Designing an antibody against a Tumebacillus HMA domain

The target is an HMA (heavy-metal-associated) domain-containing protein from Tumebacillus, possibly just one domain of the full protein.

Target sequence: MATGKFILQGMKGEDDAKRVDETLRGVWGIQDVNLHVEKAEVNFRYDERAASYQDLKQALIDQGFGVVEGRMSDGQRL

The binder is an antibody Fv, starting from: VH: EVKLVESGPELKKPGETVKISCKASGFTFTDFVMNWVKQAPGKGLKWMGWIDAENGQTTYADDFKGRFAFSLETSASTAYLQINNLKNEDTATYFCARAEEPLSAMDYWGQGTTLTVSS VL: DIVMTQAPATLSVTPGDRVSLSCRASQSVLMRLYWYQQKSHESPRLLLKYADESISGIPSRFSGSGSGSDFTLTINSVEPEDVGMYYCQNDFDIPATFGGGTKLEIK

Folding the sequences together gives this model.
């Protein structure tokens, strides 16, 4: 299991949040998606044997979002 | 104590090059992102871009693509701003500012480096 | 680029006053809004992040409110040392942009 965070450019509200959630949950290997709509951030957990970090990033880019790779908090970086 | 100490004032002529340093202490340099911010005399703040000390990736605001370059000396915990082919409009104070990640609050700032470009 | 508009340009107050500084974005920036203080001849200091989140070491008289495109910095009881420039900044898009600032001065 791996974790990651994206900071999303172009996410303007709840309709975009639904698209982000659906896009990530549609990738084989996604386990958890925690979307912070008001900050345009998403934290996620995935099975790296089934999907790569870059696969998740590309899925969002394909939906028209800019994606900046974020960092987990100190307690979440492990 | 987190500190960012920038290099001293610079007086230059148009066409010259300047390299401003920002030496960090009190934190793990490679865990952070270094932003650069310009403030022309009597003006507000203008974001120039950032360099990620973790991986060396840079992002420049459009107005600062070309003559401006961010770099790192990780062994010295130092970030650099180089400005080539200096112009009169480059006269400003230049701040380095730390952030925890790309696109986040700038929580600690250097004291600023004053650059004067005049013929 | 997202344009950040601050009002008023200058605010003259008496110590003890409750004051509010306005910041408006040309489009929604959600909660990706930060406030900085810059005293004369000093570097900026982060006051608030994500519109309303407090920063360790910043006096509790500074508070923030708003979301989307309309934001307010409130100083509950102004002190003489609060004189300076106040800037809002967003990082919703690249480039990050600052407002033009509000100058706070004592009458």
């Amino acid at each position: 299991m791996a974790t990651g965070k994206f900071i999303l450019q172009g996410m303007k509200g709840e309709d975009d949040a639904k698209r982000v959630d659906e896009t990530l949950r549609g990738v084989w290997g996604i386990q958890d998606v925690n979307l912070h709509v008001e900050k345009a951030e998403v934290n996620f957990r995935y099975d790296e044997r089934a999907a790569s970090y870059q696969d998740l990033k590309q899925a969002l880019i394909d939906q028209g979002f800019g994606v900046v790779e974020g960092r987990m908090s100190d307690g979440q970086r492990l | 104590e987190v500190k960012l100490v920038e290099s001293g004032p610079e007086l230059k002529k148009p066409g010259e090059t300047v390299k401003i340093s920002c030496k960090a202490s009190g934190f793990t340099f490679t865990d952070f992102v270094m932003n650069w911010v310009k403030q022309a005399p009597g003006k507000g703040l203008k974001w120039m871009g950032w360099i990620d000390a973790e991986n060396g990736q840079t992002t420049y605001a459009d107005d600062f693509k070309g003559r401006f370059a961010f770099s790192l000396e990780t062994s010295a915990s130092t970030a650099y701003l180089q400005i080539n082919n200096l112009k009169n409009e480059d006269t400003a104070t230049y701040f380095c500012a730390r952030a925890e990640e790309p696109l986040s609050a700038m929580d600690y700032w250097g004291q600023g480096t004053t650059l004067t470009v005049s013929s | 680029d997202i344009v950040m508009t601050q009002a008023p340009a200058t605010l003259s107050v008496t110590p003890g006053d409750r004051v509010s500084l306005s910041c408006r974005a040309s489009q929604s920036v959600l909660m990706r809004l930060y406030w900085y203080q810059q005293k004369s001849h000093e570097s900026p200091r982060l006051l608030l992040k994500y519109a309303d989140e407090s920063i360790s070491g910043i006096p509790s008289r500074f508070s923030g409110s708003g979301s989307g495109s309309d934001f307010t910095l409130t100083i509950n009881s102004v002190e003489p040392e609060d004189v300076g420039m106040y800037y809002c900044q967003n990082d919703f898009d690249i480039p990050a942009t600052f407002g033009g600032g509000t100058k706070l001065e004592i009458k």

The site spans strand residues including Lys5, Ile7, Gln9, Glu41 and Val68, a helical turn bearing Glu38 and Lys39, and loops bearing Met11 and Arg71. Target residues have no prefix, while H: and L: mark the antibody's heavy and light chains, each numbered sequentially. Nothing here was made or tested, so every structure and outcome is a prediction.

What happens on changing H:glutamate 100 to tryptophan and L:methionine 31 to lysine? H:Glu100, in the third heavy loop, grazes Arg71, while L:Met31 rests against Glu38 and bonds to its backbone. The pair is predicted to strengthen binding and becomes the current lead. L:Lys31 keeps the old contacts, and H:Trp100 lies along Arg71, Met72 and Ser73, adding backbone hydrogen bonds. The broad ring plausibly helps, though it is not tried alone.

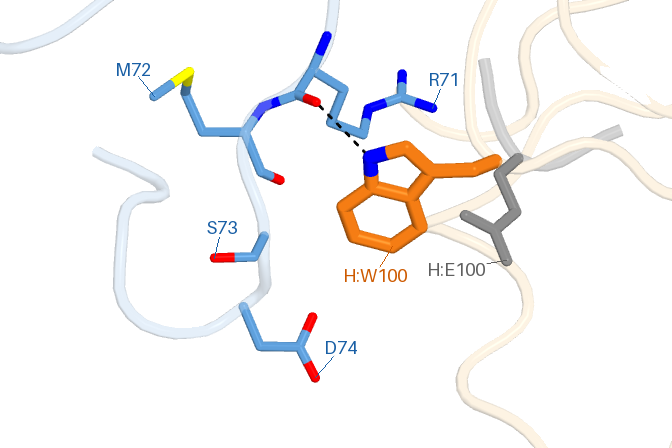
H:Glu100 to tryptophan near Arg71, Met72 and Ser73, with the old side chain gray, the new one orange and the target blue. Each close-up shows one of several predicted models, with close polar atoms joined by dashes; a bond that most other predictions lack is treated as absent in the text.

How about H:aspartate 52 to leucine, L:arginine 32 to proline, L:phenylalanine 92 to isoleucine and L:isoleucine 94 to asparagine? H:Asp52 forms a salt bridge with Arg71, L:Arg32 forms one with Glu41, and the others skim the Gln9 region. This variant is computed to be strongly unfavorable. No reliable binding pose emerges, perhaps because both charge pairs are gone.

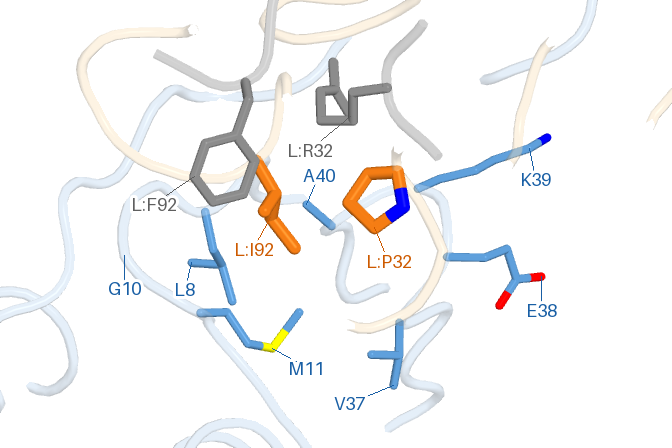
L:Phe92 to isoleucine and L:Arg32 to proline near Met11, Glu38 and Lys39.

What follows from H:glutamate 101 to lysine with L:leucine 30 to asparagine? H:Glu101 pairs with Lys5 and touches Ile7, while L:Leu30 leans on Glu38 and Ala40. Binding is predicted to weaken sharply. The pose is uncertain, but a lysine facing Lys5 would swap attraction for repulsion.

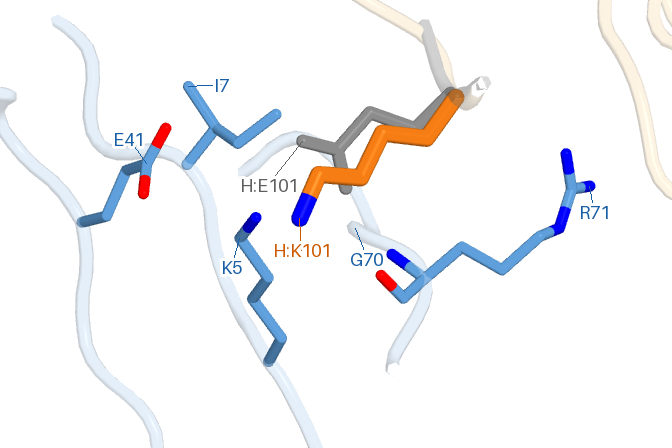
H:Glu101 to lysine, overlaid on the lead's pose near Lys5, Ile7 and Glu41.

What about H:glutamate 54 to tryptophan, H:glutamate 101 to aspartate and L:phenylalanine 92 to arginine? H:Glu54 pairs with Arg71, H:Glu101 reaches Lys5 but sits near the like-charged Glu41, and L:Phe92 brushes Gln9 through Met11. The set is computed to be favorable and takes over as lead. H:Trp54 lies against Arg71, the shorter H:Asp101 holds Lys5 without crowding Glu41, and L:Arg92 hydrogen-bonds to the backbone of Leu8 and Met11. Any of these could contribute.

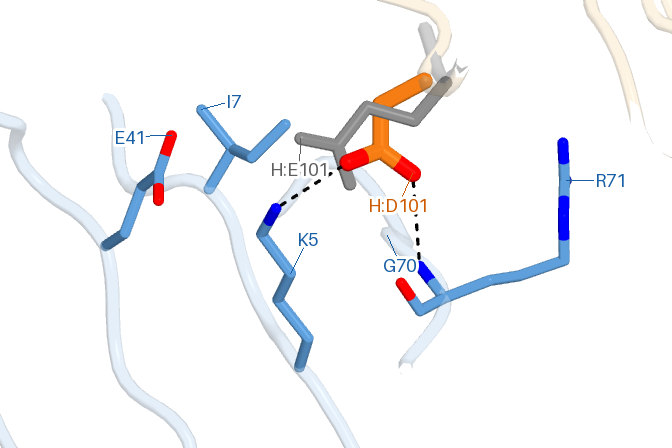
H:Glu101 to aspartate among Lys5, Ile7, Glu41 and Arg71.

What comes of H:aspartate 31 to glutamate, H:phenylalanine 32 to tyrosine, L:aspartate 93 to glutamine and L:alanine 96 to proline? H:Asp31 bonds to Arg71 through its backbone, H:Phe32 grazes Arg71, L:Asp93 grazes Gln9, and L:Ala96 has no lasting contact. Together the replacements are predicted to strengthen binding, and all are carried forward. Their own contacts are unchanged, but L:Tyr50 now presses on Glu41 and the L:Arg92 backbone bonds to Gln9, suggesting an indirect effect.

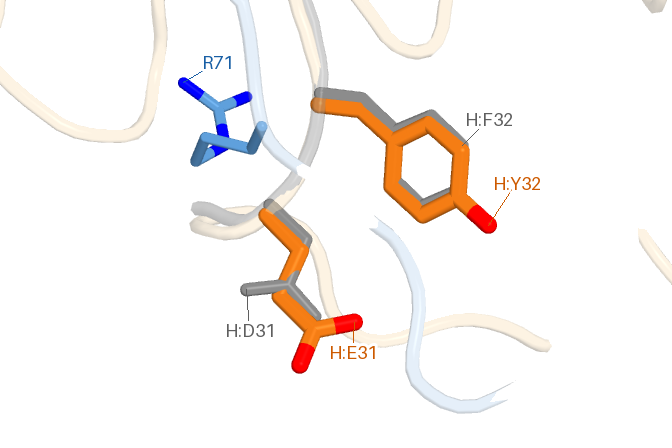
H:Asp31 to glutamate and H:Phe32 to tyrosine beside Arg71.

How do H:aspartate 101 to glutamate and H:leucine 103 to methionine fare? H:Asp101 pairs with Lys5, and H:Leu103 covers Ile7 and Val68. The combination is computed to be unfavorable. Methionine covers the same patch, but glutamate again approaches Glu41, and the L:Arg92 bond to Gln9 disappears. The shorter acid probably fits better between the target's opposite charges.

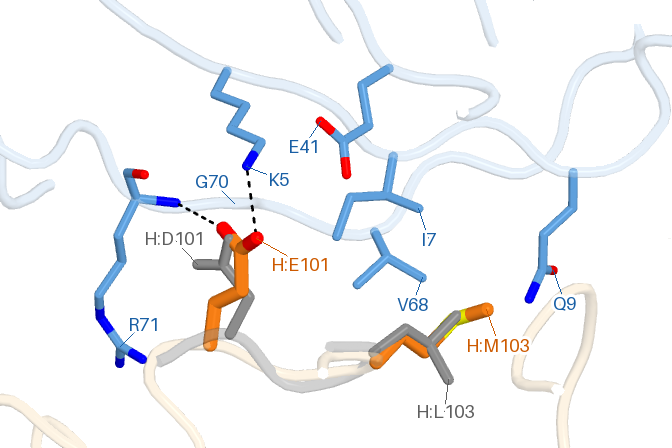
H:Asp101 to glutamate and H:Leu103 to methionine near Lys5, Ile7, Glu41 and Val68.

What if a variant takes H:aspartate 101 to tyrosine, L:leucine 30 to phenylalanine, L:arginine 32 to aspartate and L:tyrosine 50 to threonine? The old residues engage Lys5 and the stretch from Glu38 to Glu41. A large weakening of binding is predicted. There is no dependable pose, though losing the Lys5 partner and aiming an acid at Glu41 are likely liabilities.

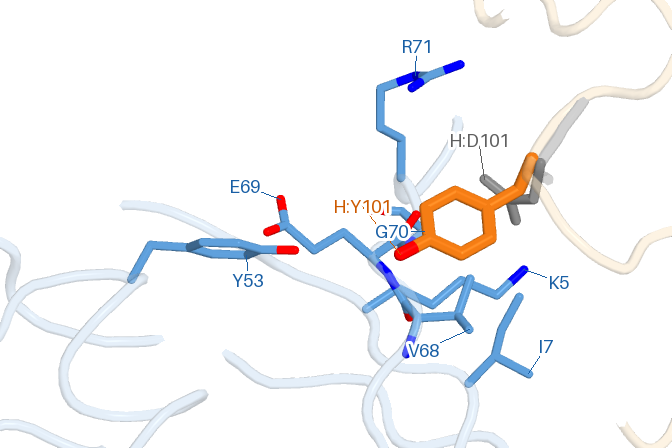
H:Asp101 to tyrosine, overlaid on the lead's pose near Lys5, Ile7 and Arg71.

What is the effect of H:aspartate 52 to leucine with L:leucine 30 to isoleucine? These residues meet Arg71 and the Glu38 turn, respectively. The result is computed to be very unfavorable. L:Ile30 stays against the turn, but H:Leu52 loses touch with the target, and contacts with Ile7, Glu38 and Glu41 slip elsewhere. The missing salt bridge is the likelier cause.

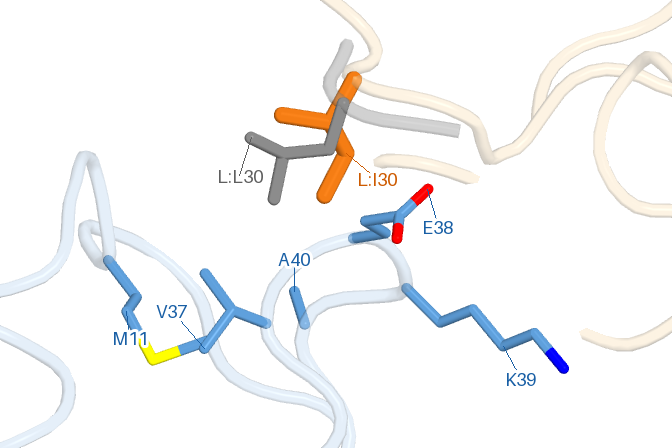
L:Leu30 to isoleucine beside Glu38, Lys39 and Ala40.

And H:glutamine 57 to glutamate, H:alanine 105 to proline and L:tyrosine 50 to phenylalanine? Only L:Tyr50 holds the target steadily, touching Lys39 and hydrogen-bonding to Glu41. Predicted binding is essentially unchanged, so the current lead stays. Phenylalanine keeps Lys39 but releases Glu41, so the hydroxyl seems dispensable in this combination.

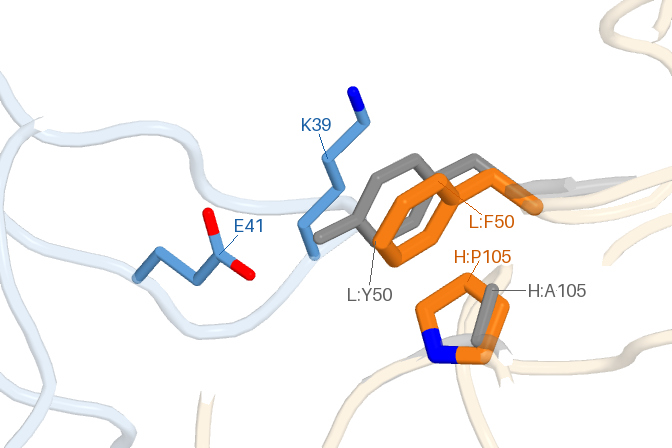
L:Tyr50 to phenylalanine and H:Ala105 to proline, shown with Lys39 and Glu41.

Where do H:tyrosine 32 to tryptophan, H:aspartate 52 to glutamine, L:arginine 92 to leucine and L:glutamine 93 to threonine take the design? H:Asp52 pairs with Arg71 and L:Arg92 bonds to the target backbone, while the others lightly touch Arg71 and Gln9. The variant is predicted to weaken binding. Neutral H:Gln52 gives up the salt bridge, and L:Leu92 loses the hydrogen bonds, either of which could explain it.

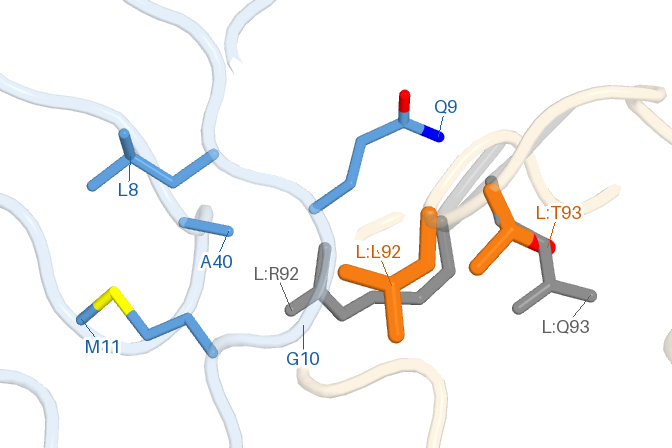
L:Arg92 to leucine and L:Gln93 to threonine near Leu8, Gln9 and Met11.

What about H:tryptophan 100 to aspartate, H:leucine 103 to isoleucine, H:alanine 105 to glycine and L:glutamine 93 to asparagine? H:Trp100 grips Arg71 and Ser73, H:Leu103 covers Ile7 and Val68, and the rest touch little or nothing. This is computed to be highly unfavorable. H:Ile103 retains its patch, but H:Asp100 hardly reaches Arg71, and the H:Glu31 bond there goes too. Opposite charge seems a poor substitute for the ring's surface.

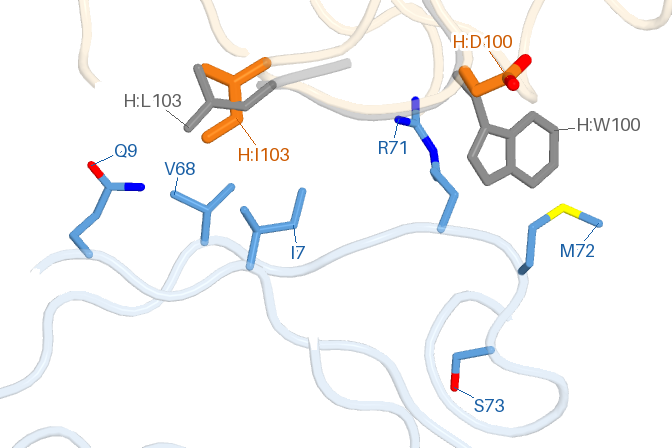
H:Trp100 to aspartate and H:Leu103 to isoleucine near Ile7, Val68 and Arg71.

What does restoring starting residues do, with H:tyrosine 32 to phenylalanine, H:tryptophan 100 to glutamate and L:arginine 92 to phenylalanine? The heavy-chain residues meet Arg71, and L:Arg92 binds Leu8, Gln9 and Met11. Weaker binding is predicted. H:Glu100 and L:Phe92 only skim the target, and new contacts with Arg77 apparently fail to repay the lost packing and hydrogen bonds.

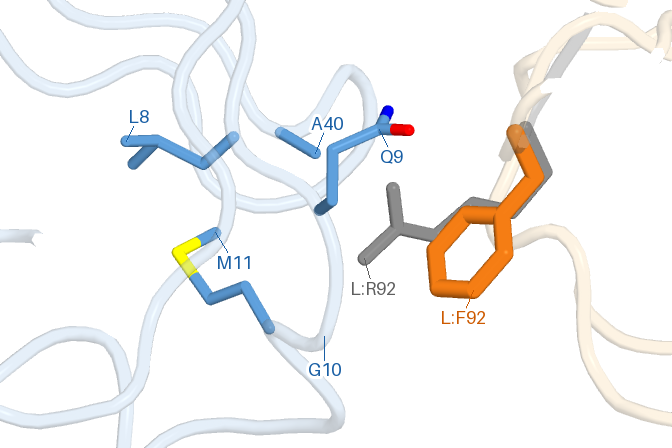
L:Arg92 to phenylalanine near Leu8, Gln9 and Met11.

How does the interface respond to H:aspartate 52 to phenylalanine and L:arginine 32 to histidine? The originals pair with Arg71 and Glu41. The change is computed to be severely unfavorable. No trustworthy pose is found, plausibly because neither new side chain supplies the matching charge.

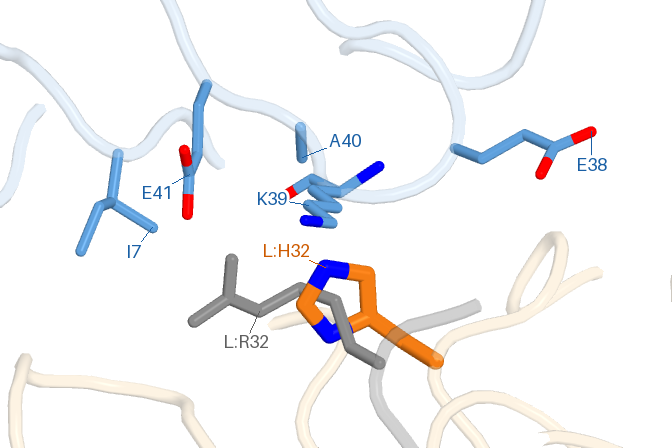
L:Arg32 to histidine near Lys39 and Glu41.

What of L:tyrosine 50 to phenylalanine, L:glutamine 93 to alanine and L:isoleucine 94 to leucine? The tyrosine contacts Lys39 and Glu41, and the others brush Gln9. These replacements are predicted to weaken binding. The Glu41 bond goes, but that loss was tolerated earlier, so the contacts leave this result unexplained.

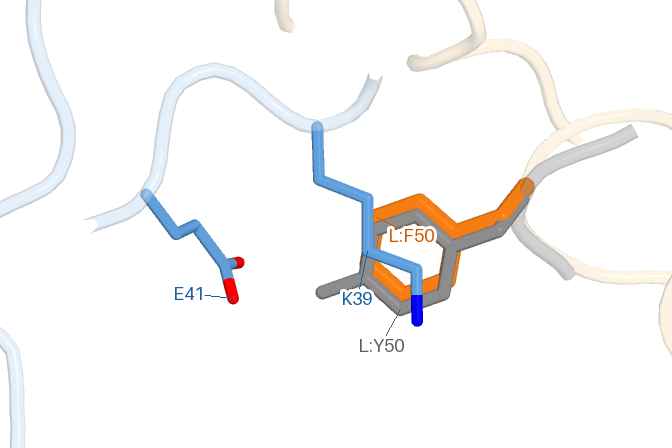
L:Tyr50 to phenylalanine beside Lys39 and Glu41.

What results from H:tyrosine 32 to glutamine, H:aspartate 52 to serine and L:tyrosine 50 to glutamate? The first two meet Arg71, and the third spans Lys39 and Glu41. The outcome is computed to be markedly unfavorable. H:Ser52 lets go of Arg71, while L:Glu50 takes over the Lys39 salt bridge from L:Glu53 and sits close to Glu41. It seems to add repulsion without a net gain in pairing.

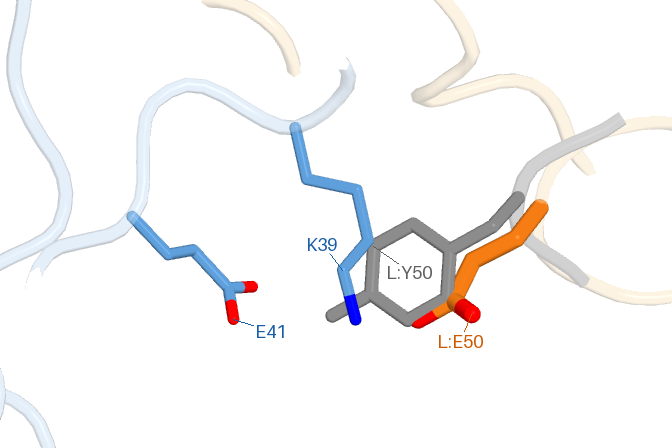
L:Tyr50 to glutamate beside Lys39 and Glu41.

How do H:tyrosine 32 to tryptophan and H:leucine 103 to tryptophan turn out? The tyrosine grazes Arg71, and the leucine covers Ile7 and Val68. Binding is predicted to weaken greatly. H:Trp32 still only grazes, while H:Trp103 trades Ile7 for Gln9, suggesting the ring is too bulky for that patch.

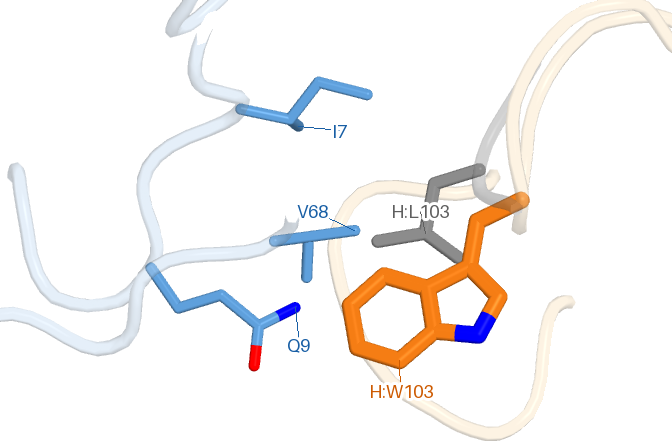
H:Leu103 to tryptophan near Ile7, Gln9 and Val68.

What about H:glutamate 31 to tryptophan with L:isoleucine 94 to glutamine? The H:Glu31 backbone bonds to Arg71, and L:Ile94 brushes Gln9. The pair is computed to be strongly unfavorable. Both contacts persist, so they offer no explanation.

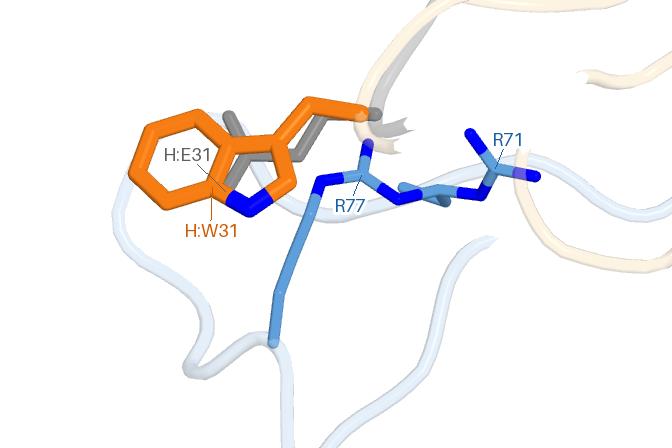
H:Glu31 to tryptophan near Arg71 and Arg77.

The best design is the fifth variant, which keeps the replacements of the first and fourth. It has a confidently modelled interface and is predicted to bind far more strongly than the start.

Its sequence: VH: EVKLVESGPELKKPGETVKISCKASGFTFTEYVMNWVKQAPGKGLKWMGWIDAWNGQTTYADDFKGRFAFSLETSASTAYLQINNLKNEDTATYFCARAWDPLSAMDYWGQGTTLTVSS VL: DIVMTQAPATLSVTPGDRVSLSCRASQSVLKRLYWYQQKSHESPRLLLKYADESISGIPSRFSGSGSGSDFTLTINSVEPEDVGMYYCQNDRQIPPTFGGGTKLEIK

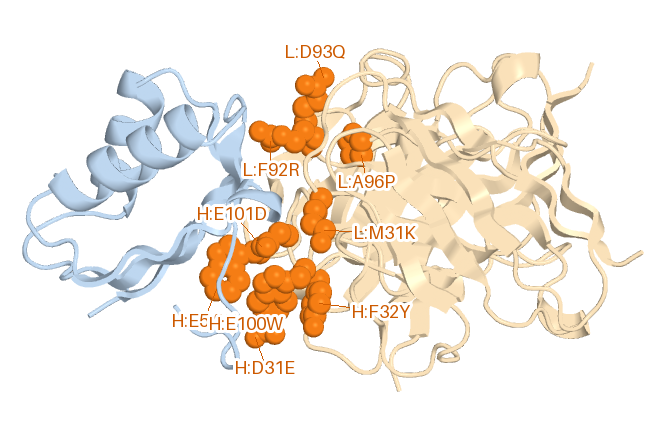
The final complex, with the target pale blue, the binder pale orange and side chains that differ from the start as orange spheres.

The predictions favor surrounding Arg71 with an acid at H:52 and tryptophans at H:100 and H:54. They favor a short acid at H:101 for Lys5, and a medium-sized hydrophobic residue such as leucine at H:103 for Ile7 and Val68. On the light chain, they favor arginine at L:32 for Glu41, an aromatic ring at L:50 against Lys39, and arginine at L:92 to bond with the backbone of Leu8 and Met11.

They disfavor removing the charges at H:52, H:101 or L:32, placing acids close to Glu41, and adding bulk at H:103. Because every variant combines replacements, these preferences are inferences, firmest where a pattern recurs, as at H:52.